Designing a nanobody against a DUF4174 domain

The target is a DUF4174 domain-containing protein from Alphaproteobacteria, and the sequence used may be just one domain of it. The site is a mostly helical patch with adjoining loops, mixing small, nonpolar and charged side chains.

Target sequence: MRAMGLAVAAMMLAALPAQAGMERFTWANRPLVVLAPDADHPALGEQRAIAEAHAAGFRERDMVVVTLAGDGPVRVDGEPARDVDPAALRARFGVAHDAFRALLVGKDGTVKLSRGESIAADTLFRTIDAMPMRQREMREQGDG

Starting nanobody (VHH, 112 residues): EVQLVESGGGLVQAGGSLRLSCVASGITISGDPMAWYRQPPGNERDWVATIVDGKGVPADSVKGRFTVSRDNAKNTLYLQMNSLEPEDTATYYCWDRRAKIWGQGTLVTVSS

Structure prediction before any mutation:
């Protein structure tokens, strides 16, 4: 009785906390979540430069860039997103306030990549393009 | 031998400008993520600016004053520093992320 109840509760809780203010992206976008201890962290600058250089490829894959430096605000593609709580965002991904982390989140809300440094565009794109949902999207786009 | 060599440092008055160069030898730097760092006297090394995939991003503390760029034909990374302040006094280092190498540094002194 104890083991069964705990397993069910844990599974239900894990599904619910995955939103953490990110529910608007589920089934719509693939967020690249970038958490940094401050705005001048070099890996944050690197990741922003990558996103800017590959903007068309990001758009094609329904990516958005979600950044949090220090105490915020959280930004989505550079614009403040006041509906996303900084502390909740860090808690969702288990990232300390003094740590850098870049995370690729799938349309299903689960983490697909997690790195302590910026993620290259090639790595992001190859990871996304290997997903079954993305492969269907590419076929539907080509089939017109 | 693979190395990065910074140059262009020196003494400059507050409000002045300098352009730093980082010349690579033994490797081709085109396409490499690269950065400038600086170490003020008695302090830790601080990030200044990064160039990745043709896009330069400065640290907030130098935004609007410093610009990073690269000339692939000359295998050289640049840092254009304008409106220099005494707080910009530091040894400036070039860093190539792919090769994981630092230059030797060039000293910039900004007098008030």
């Amino acid at each position: 009785m104890r083991a069964m109840g705990l397993a069910v509760a844990a599974m239900m809780l894990a599904a619910l906390p995955a939103q953490a203010g990110m529910e608007r992206f589920t089934w719509a976008n693939r967020p690249l979540v970038v958490l940094a201890p401050d705005a001048d962290h070099p890996a944050l600058g690197e990741q922003r430069a990558i996103a800017e250089a590959h903007a068309a490829g990001f758009r094609e894959r329904d990516m958005v860039v979600v950044t949090l430096a220090g105490d915020g605000p959280v930004r989505v593609d550079g614009e403040p997103a006041r509906d996303v709580d900084p502390a909740a965002l860090r808690a969702r991904f288990g990232v300390a306030h003094d740590a850098f982390r870049a995370l690729l989140v799938g349309k299903d809300g689960t983490v697909k990549l997690s790195r302590g440094e910026s993620i290259a565009a090639d790595t992001l794109f190859r990871t996304i393009d290997a997903m079954p949902m993305r492969q269907r999207e590419m076929r539907e786009q080509g089939d017109g | 031998e693979v190395q990065l060599v910074e140059s262009g440092g020196g003494l400059v008055q507050a409000g002045g400008s300098l352009r730093l160069s980082c010349v690579a030898s033994g490797i081709t730097i085109s396409g490499d993520p690269m950065a400038w760092y600086r170490q003020p006297p008695g302090n830790e090394r601080d990030w200044v600016a990064t160039i990745v995939d043709g896009k330069g991003v400065p640290a907030d503390s130098v935004k609007g004053r410093f610009t990073v760029s690269r000339d692939n034909a000359k295998n050289t990374l640049y840092l254009q520093m304008n409106s220099l302040e005494p707080e910009d006094t530091a040894t400036y280092y070039c860093w190539d992320r792919r090769a994981k190498i630092w230059g030797q540094g060039t000293l910039v002194t900004v007098s008030s």

Numbering is sequential along each chain, not by an antibody scheme. All structures and outcomes here are computed, and none has been checked by experiment.

At the start, the binder's CDR2 lies along the target's helical stretch from Gly45 to His54. The binder's framework adds Trp47, against target Asp40, Pro42 and Gly45, and Asp60, which makes a backbone hydrogen bond to Asp40 despite their like charges. From CDR3, Arg97 reaches target Glu46 and Glu117. Every change below is in the binder, and each variant is compared with the current lead, initially this starting design.

Once Thr50→Tyr is introduced in CDR2, the nanobody is predicted to become a weaker binder. Thr50 rests against target Glu46, while the variant has no reliable placement on the target. The ring may be too large for that spot.

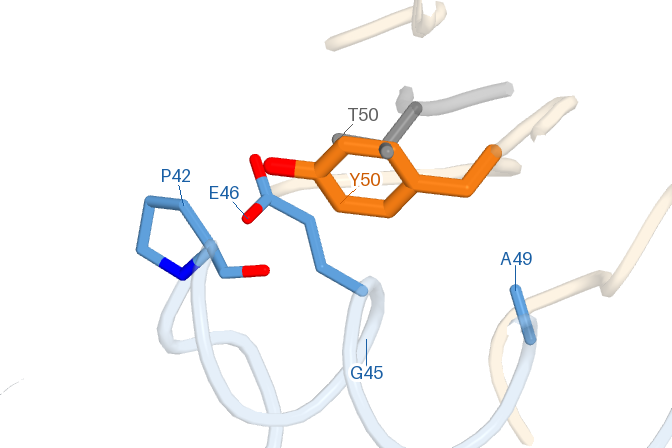
Thr50→Tyr near target Gly45, Glu46 and Ala49, with the old side chain in gray, the new one in orange and target residues in blue. Here and below, any dashes link polar atoms that lie close in one sampled model; some don't hold up in repeat predictions, and the text doesn't count them.

There is reason to expect that Arg97→Pro makes binding weaker. Arginine forms salt bridges with target Glu46 and Glu117. Proline has no charge to offer them and restricts the backbone, which may be why the docking becomes uncertain.

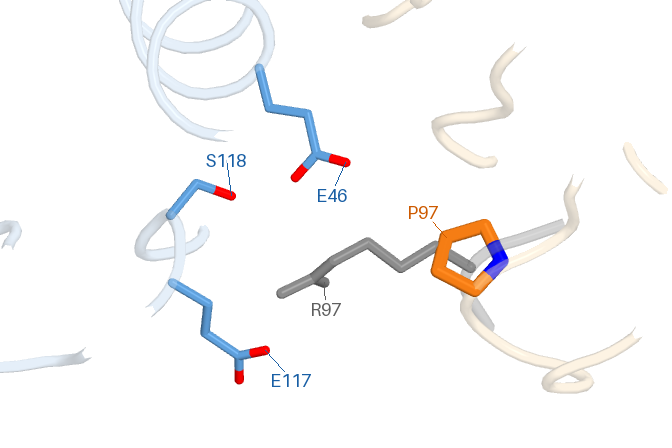
Arg97→Pro laid onto the lead's pose, near target Glu46, Glu117 and Ser118.

Judged against the current lead, Arg97→His also lowers predicted binding, with no dependable pose. Histidine is shorter and mostly neutral at physiological pH, so it is probably a poor partner for those glutamates.

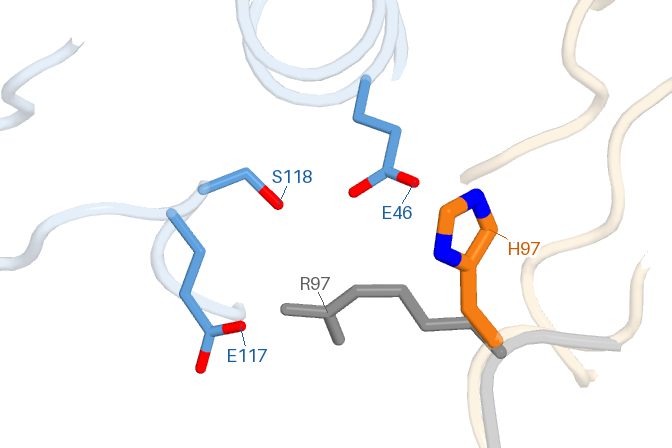
Arg97→His overlaid on the lead's pose, beside target Glu46, Glu117 and Ser118.

With Ala59→Pro in CDR2, the modelled binding is weaker. Alanine sits against target Asp40, and the variant cannot be placed with confidence. Proline could disturb the backbone next to the hydrogen bond from binder Asp60.

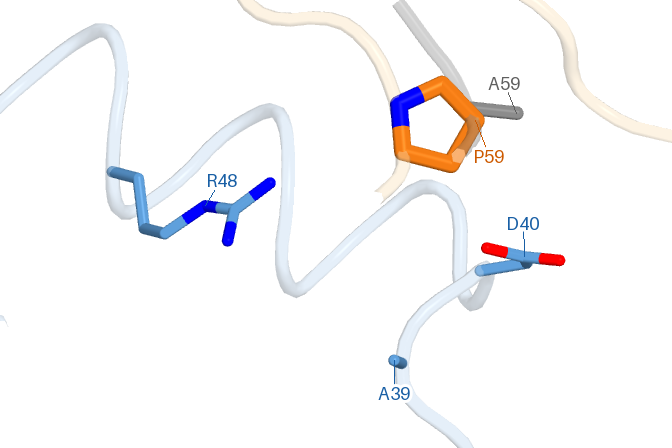
Ala59→Pro near target Ala39, Asp40 and Arg48.

Combining Thr50→Ser, Asp53→Asn and Ala59→Met is expected to weaken binding. The original residues touch target Glu46, His54 and Asp40 respectively, with Asp53 hydrogen bonding to the histidine. No clear pose emerges, and the loss cannot be assigned to any one change.

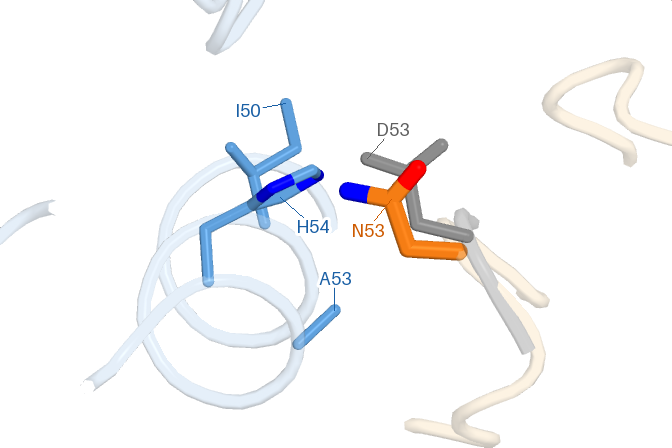
Asp53→Asn on the lead's pose, near target Ile50, Ala53 and His54.

Relative to the lead, Lys55→Asn in CDR2 gives poorer predicted binding. Lysine lies across target Ala49, Glu52 and Ala53, whereas the variant's position is unresolved. A short polar amide probably covers the alanines less well than lysine's hydrocarbon stem.

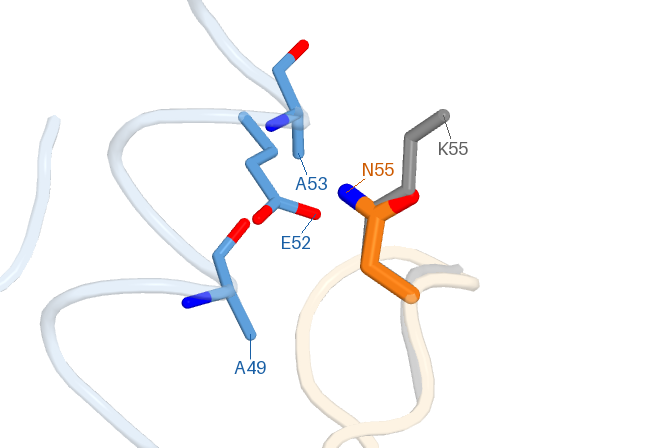
Lys55→Asn superimposed on the lead's pose, by target Ala49, Glu52 and Ala53.

Once Asp53→Thr, Lys55→Tyr and Val57→Asn go in together, the computed binding weakens. They replace the residues facing target His54, the alanine patch, and Gly45, Arg48 and Ala49. The variant finds no convincing fit, and any of the changes could be responsible.

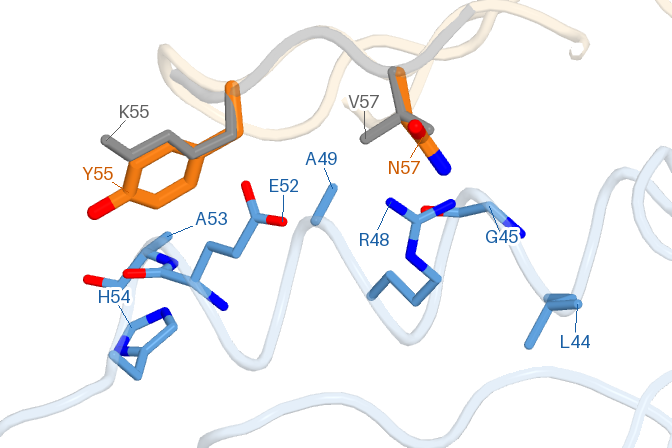
Val57→Asn and Lys55→Tyr on the lead's pose, along target Gly45, Arg48, Ala49, Glu52 and Ala53.

Ala59→Leu is expected to make binding weaker, and it leaves the pose in doubt. Alanine's methyl group already reaches target Asp40, so a larger greasy side chain may simply crowd that charged residue.

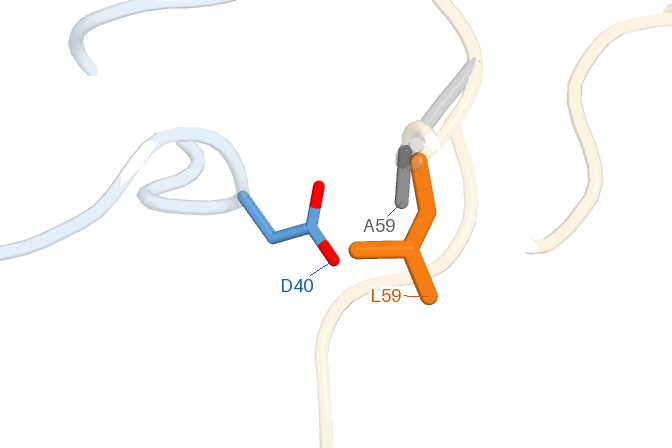
Ala59→Leu laid onto the lead's pose, beside target Asp40.

Against the lead, Lys55→Arg diminishes predicted binding. The charge is kept, yet no trustworthy arrangement replaces lysine's contacts with target Ala49, Glu52 and Ala53. Positive charge near Glu52 seems not to be enough.

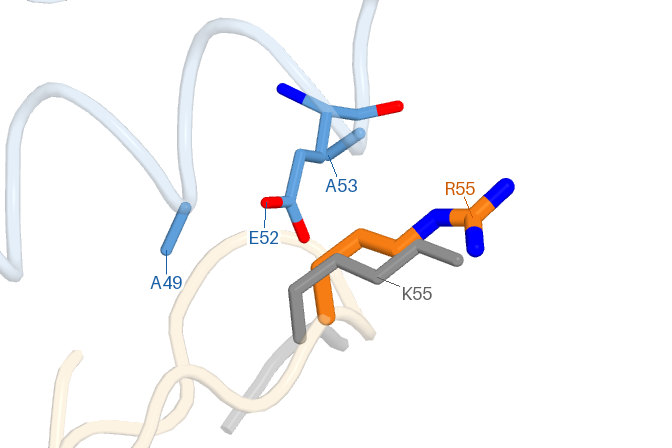
Lys55→Arg near target Ala49, Glu52 and Ala53.

With Val52→Tyr in CDR2, the nanobody becomes a weaker binder in the model. Valine nestles against target Glu46, Ala49 and Ile50, while the tyrosine variant lacks a settled pose. The ring may be hard to accommodate in this version of the interface.

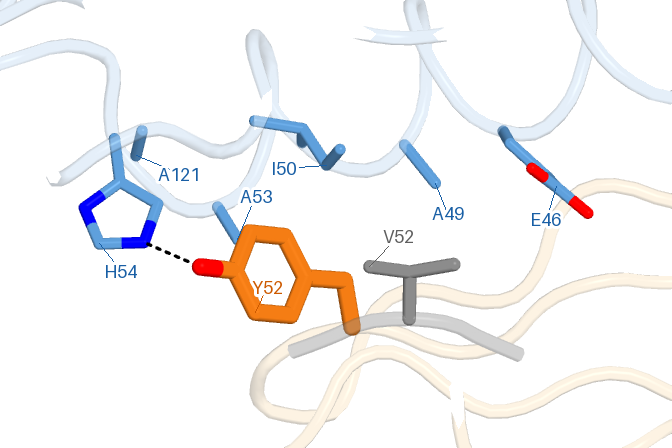
Val52→Tyr among target Glu46, Ala49, Ile50, Ala53 and His54.

There is reason to expect that Lys55→Val makes binding much stronger, and this variant becomes the current lead. Valine keeps contact with target Glu52 and Ala53 but gives up Ala49, so added contacts don't explain the gain. Taken with the asparagine and arginine results, it suggests that this shallow surface prefers a compact nonpolar group to a polar or charged one.

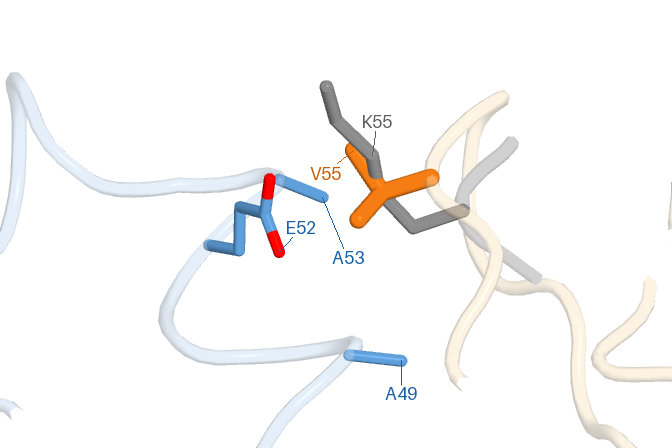
Lys55→Val facing target Ala49, Glu52 and Ala53.

Judged against that lead, Pro33→Leu in CDR1 improves predicted binding and is carried forward. Proline only grazes target Glu46, whereas leucine presses against both Glu46 and Ile50. That hydrophobic contact plausibly drives the gain, though the surroundings shift too. Binder Val52 now reaches Ala53, and binder Asp53 loses its hydrogen bond to His54. Binder Arg97 gains a hydrogen bond to Ser118 and keeps its salt bridge with Glu46, but loses its packing against Glu46 and its bridge to Glu117.

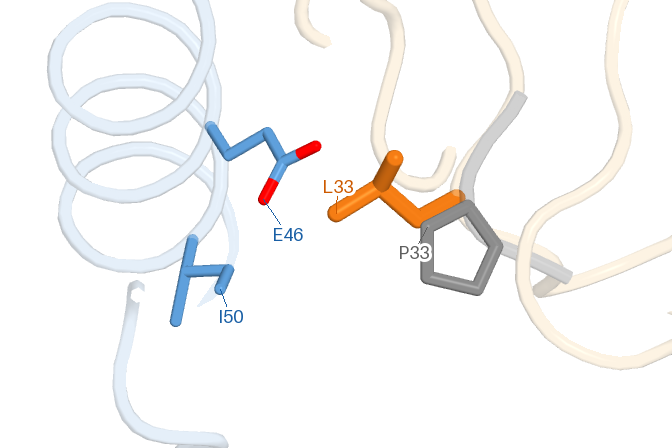
Pro33→Leu beside target Glu46 and Ile50.

Once Leu33→Arg is introduced, predicted binding becomes far weaker, with no credible pose. Arginine might seem a natural partner for target Glu46, but it puts a charge where leucine covers Ile50. The nonpolar contact appears to matter more.

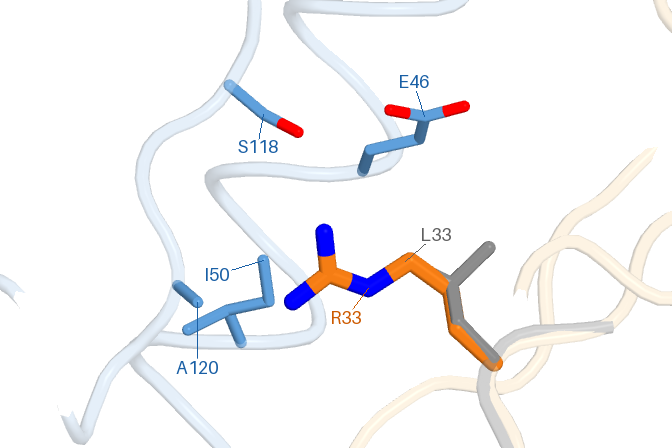
Leu33→Arg overlaid on the lead's pose, near target Glu46, Ile50 and Ser118.

Arg97→Pro, tried on this newer lead, is expected to weaken binding greatly. Arginine here supplies the salt bridge to target Glu46 and the hydrogen bond to Ser118. Proline's side chain can make neither, and the complex is again poorly defined.

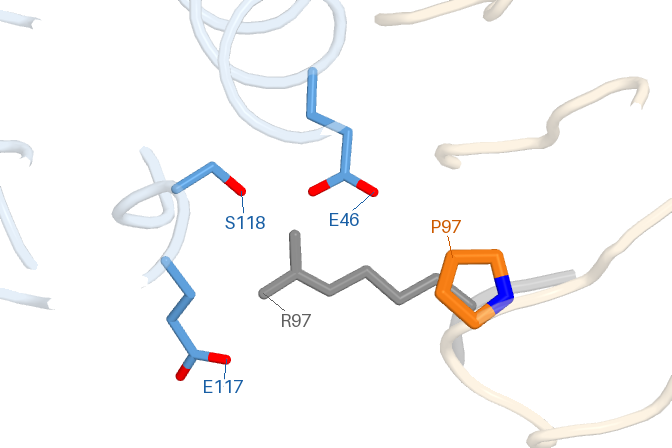
Arg97→Pro on the newer lead's pose, near target Glu46, Glu117 and Ser118.

Compared with the lead, Val57→Asn alone in CDR2 sharply reduces predicted binding. Valine lies against target Arg48 and Ala49, and the variant cannot be docked reliably. Asparagine is similar in size, so the likely problem is polarity where a hydrophobic surface is needed.

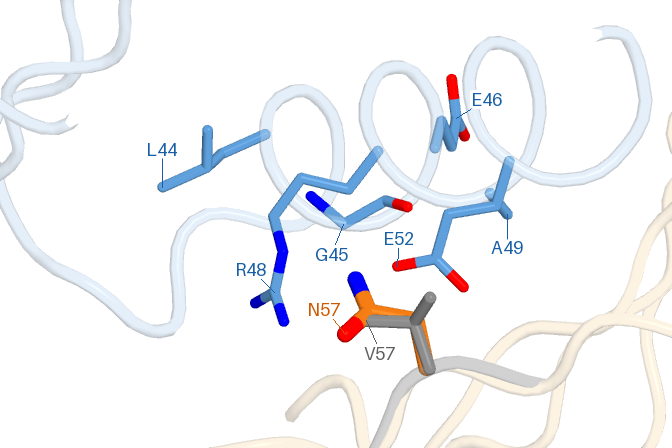
Val57→Asn superimposed on the lead's pose, by target Gly45, Arg48 and Ala49.

With Arg97→Lys, the nanobody is predicted to bind more tightly, and this becomes the current lead. Lysine keeps the salt bridge to target Glu46, though the Ser118 hydrogen bond drops out at this stage. The contacts don't show why lysine is preferred. Alongside proline and histidine, however, it suggests that a long, positively charged side chain is the basic requirement.

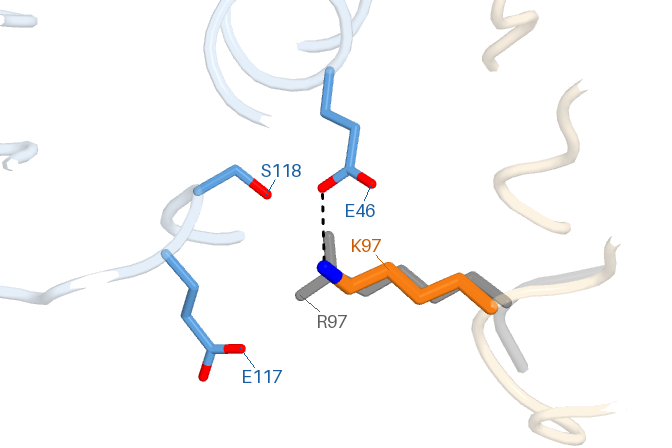
Arg97→Lys near target Glu46, Glu117 and Ser118.

There is reason to expect that Val52→Tyr, Val57→Ile and Arg98→Lys together make binding stronger, and all are carried forward. Tyrosine retains valine's contacts with target Ala49, Ile50 and Ala53, and also packs against His54 and hydrogen bonds to it. Isoleucine covers Arg48 and Ala49 as valine did, and binder Val55 now touches Ala49. Position 98 in CDR3 has no persistent target contact with either residue.

The His54 contact is an appealing explanation, but no change is isolated here. Tyr52 alone was unfavorable in the starting design, so its value seems to depend on the accompanying or earlier changes.

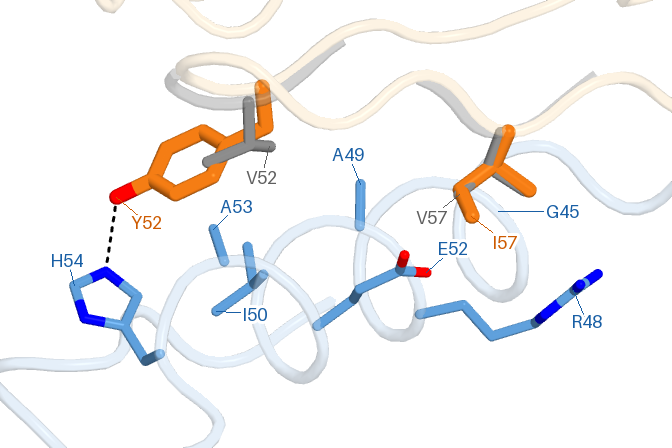
Val52→Tyr and Val57→Ile along target Arg48, Ala49, Ile50, Ala53 and His54.

Judged against this lead, Tyr52→Arg gives much poorer predicted binding and no well-defined pose. Arginine can donate hydrogen bonds, but it probably cannot replace the ring's cover over target Ala49, Ile50, Ala53 and His54, and it brings charge to a largely nonpolar patch.

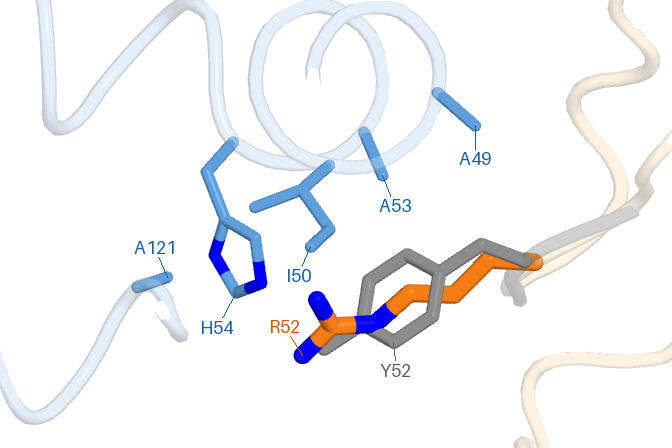
Tyr52→Arg laid onto the lead's pose, near target Ala49, Ile50, Ala53 and His54.

The best design overall therefore carries Pro33→Leu, Val52→Tyr, Lys55→Val, Val57→Ile, Arg97→Lys and Arg98→Lys. It is predicted to bind far better than the start, with a confidently modelled interface. In that model, binder Lys97 also packs against target Glu46 and hydrogen bonds to Ser118, while binder Ser61 hydrogen bonds to target Asp40.

Final sequence: EVQLVESGGGLVQAGGSLRLSCVASGITISGDLMAWYRQPPGNERDWVATIYDGVGIPADSVKGRFTVSRDNAKNTLYLQMNSLEPEDTATYYCWDKKAKIWGQGTLVTVSS

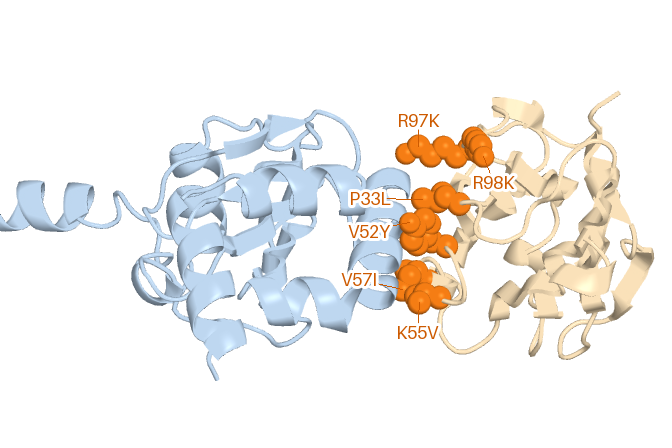
The whole final complex, with the target in pale blue, the binder in pale orange and side chains that differ from the start as orange spheres.

For this target, the predictions favor nonpolar cover along the helix: leucine at binder position 33 over Ile50, valine at 55 over the alanines, and valine or isoleucine at 57 against Arg48 and Ala49. Tyrosine at 52 can extend that cover to His54, but is supported only alongside the other changes. Beside this patch they favor a positive charge at 97, preferably lysine, paired with target Glu46. Binder Thr50 and Ala59 are best left as they are, while Trp47, Asp60 and Ser61 sit at the Asp40 end, although no variant tests them.

The predictions argue against arginine at 33, 52 or 55, asparagine at 55 or 57, a bulky ring at 50, proline or leucine at 59, and proline or histidine at 97. The site has several acidic residues, but of the positions tried, only 97 appears to reward a positive charge facing them.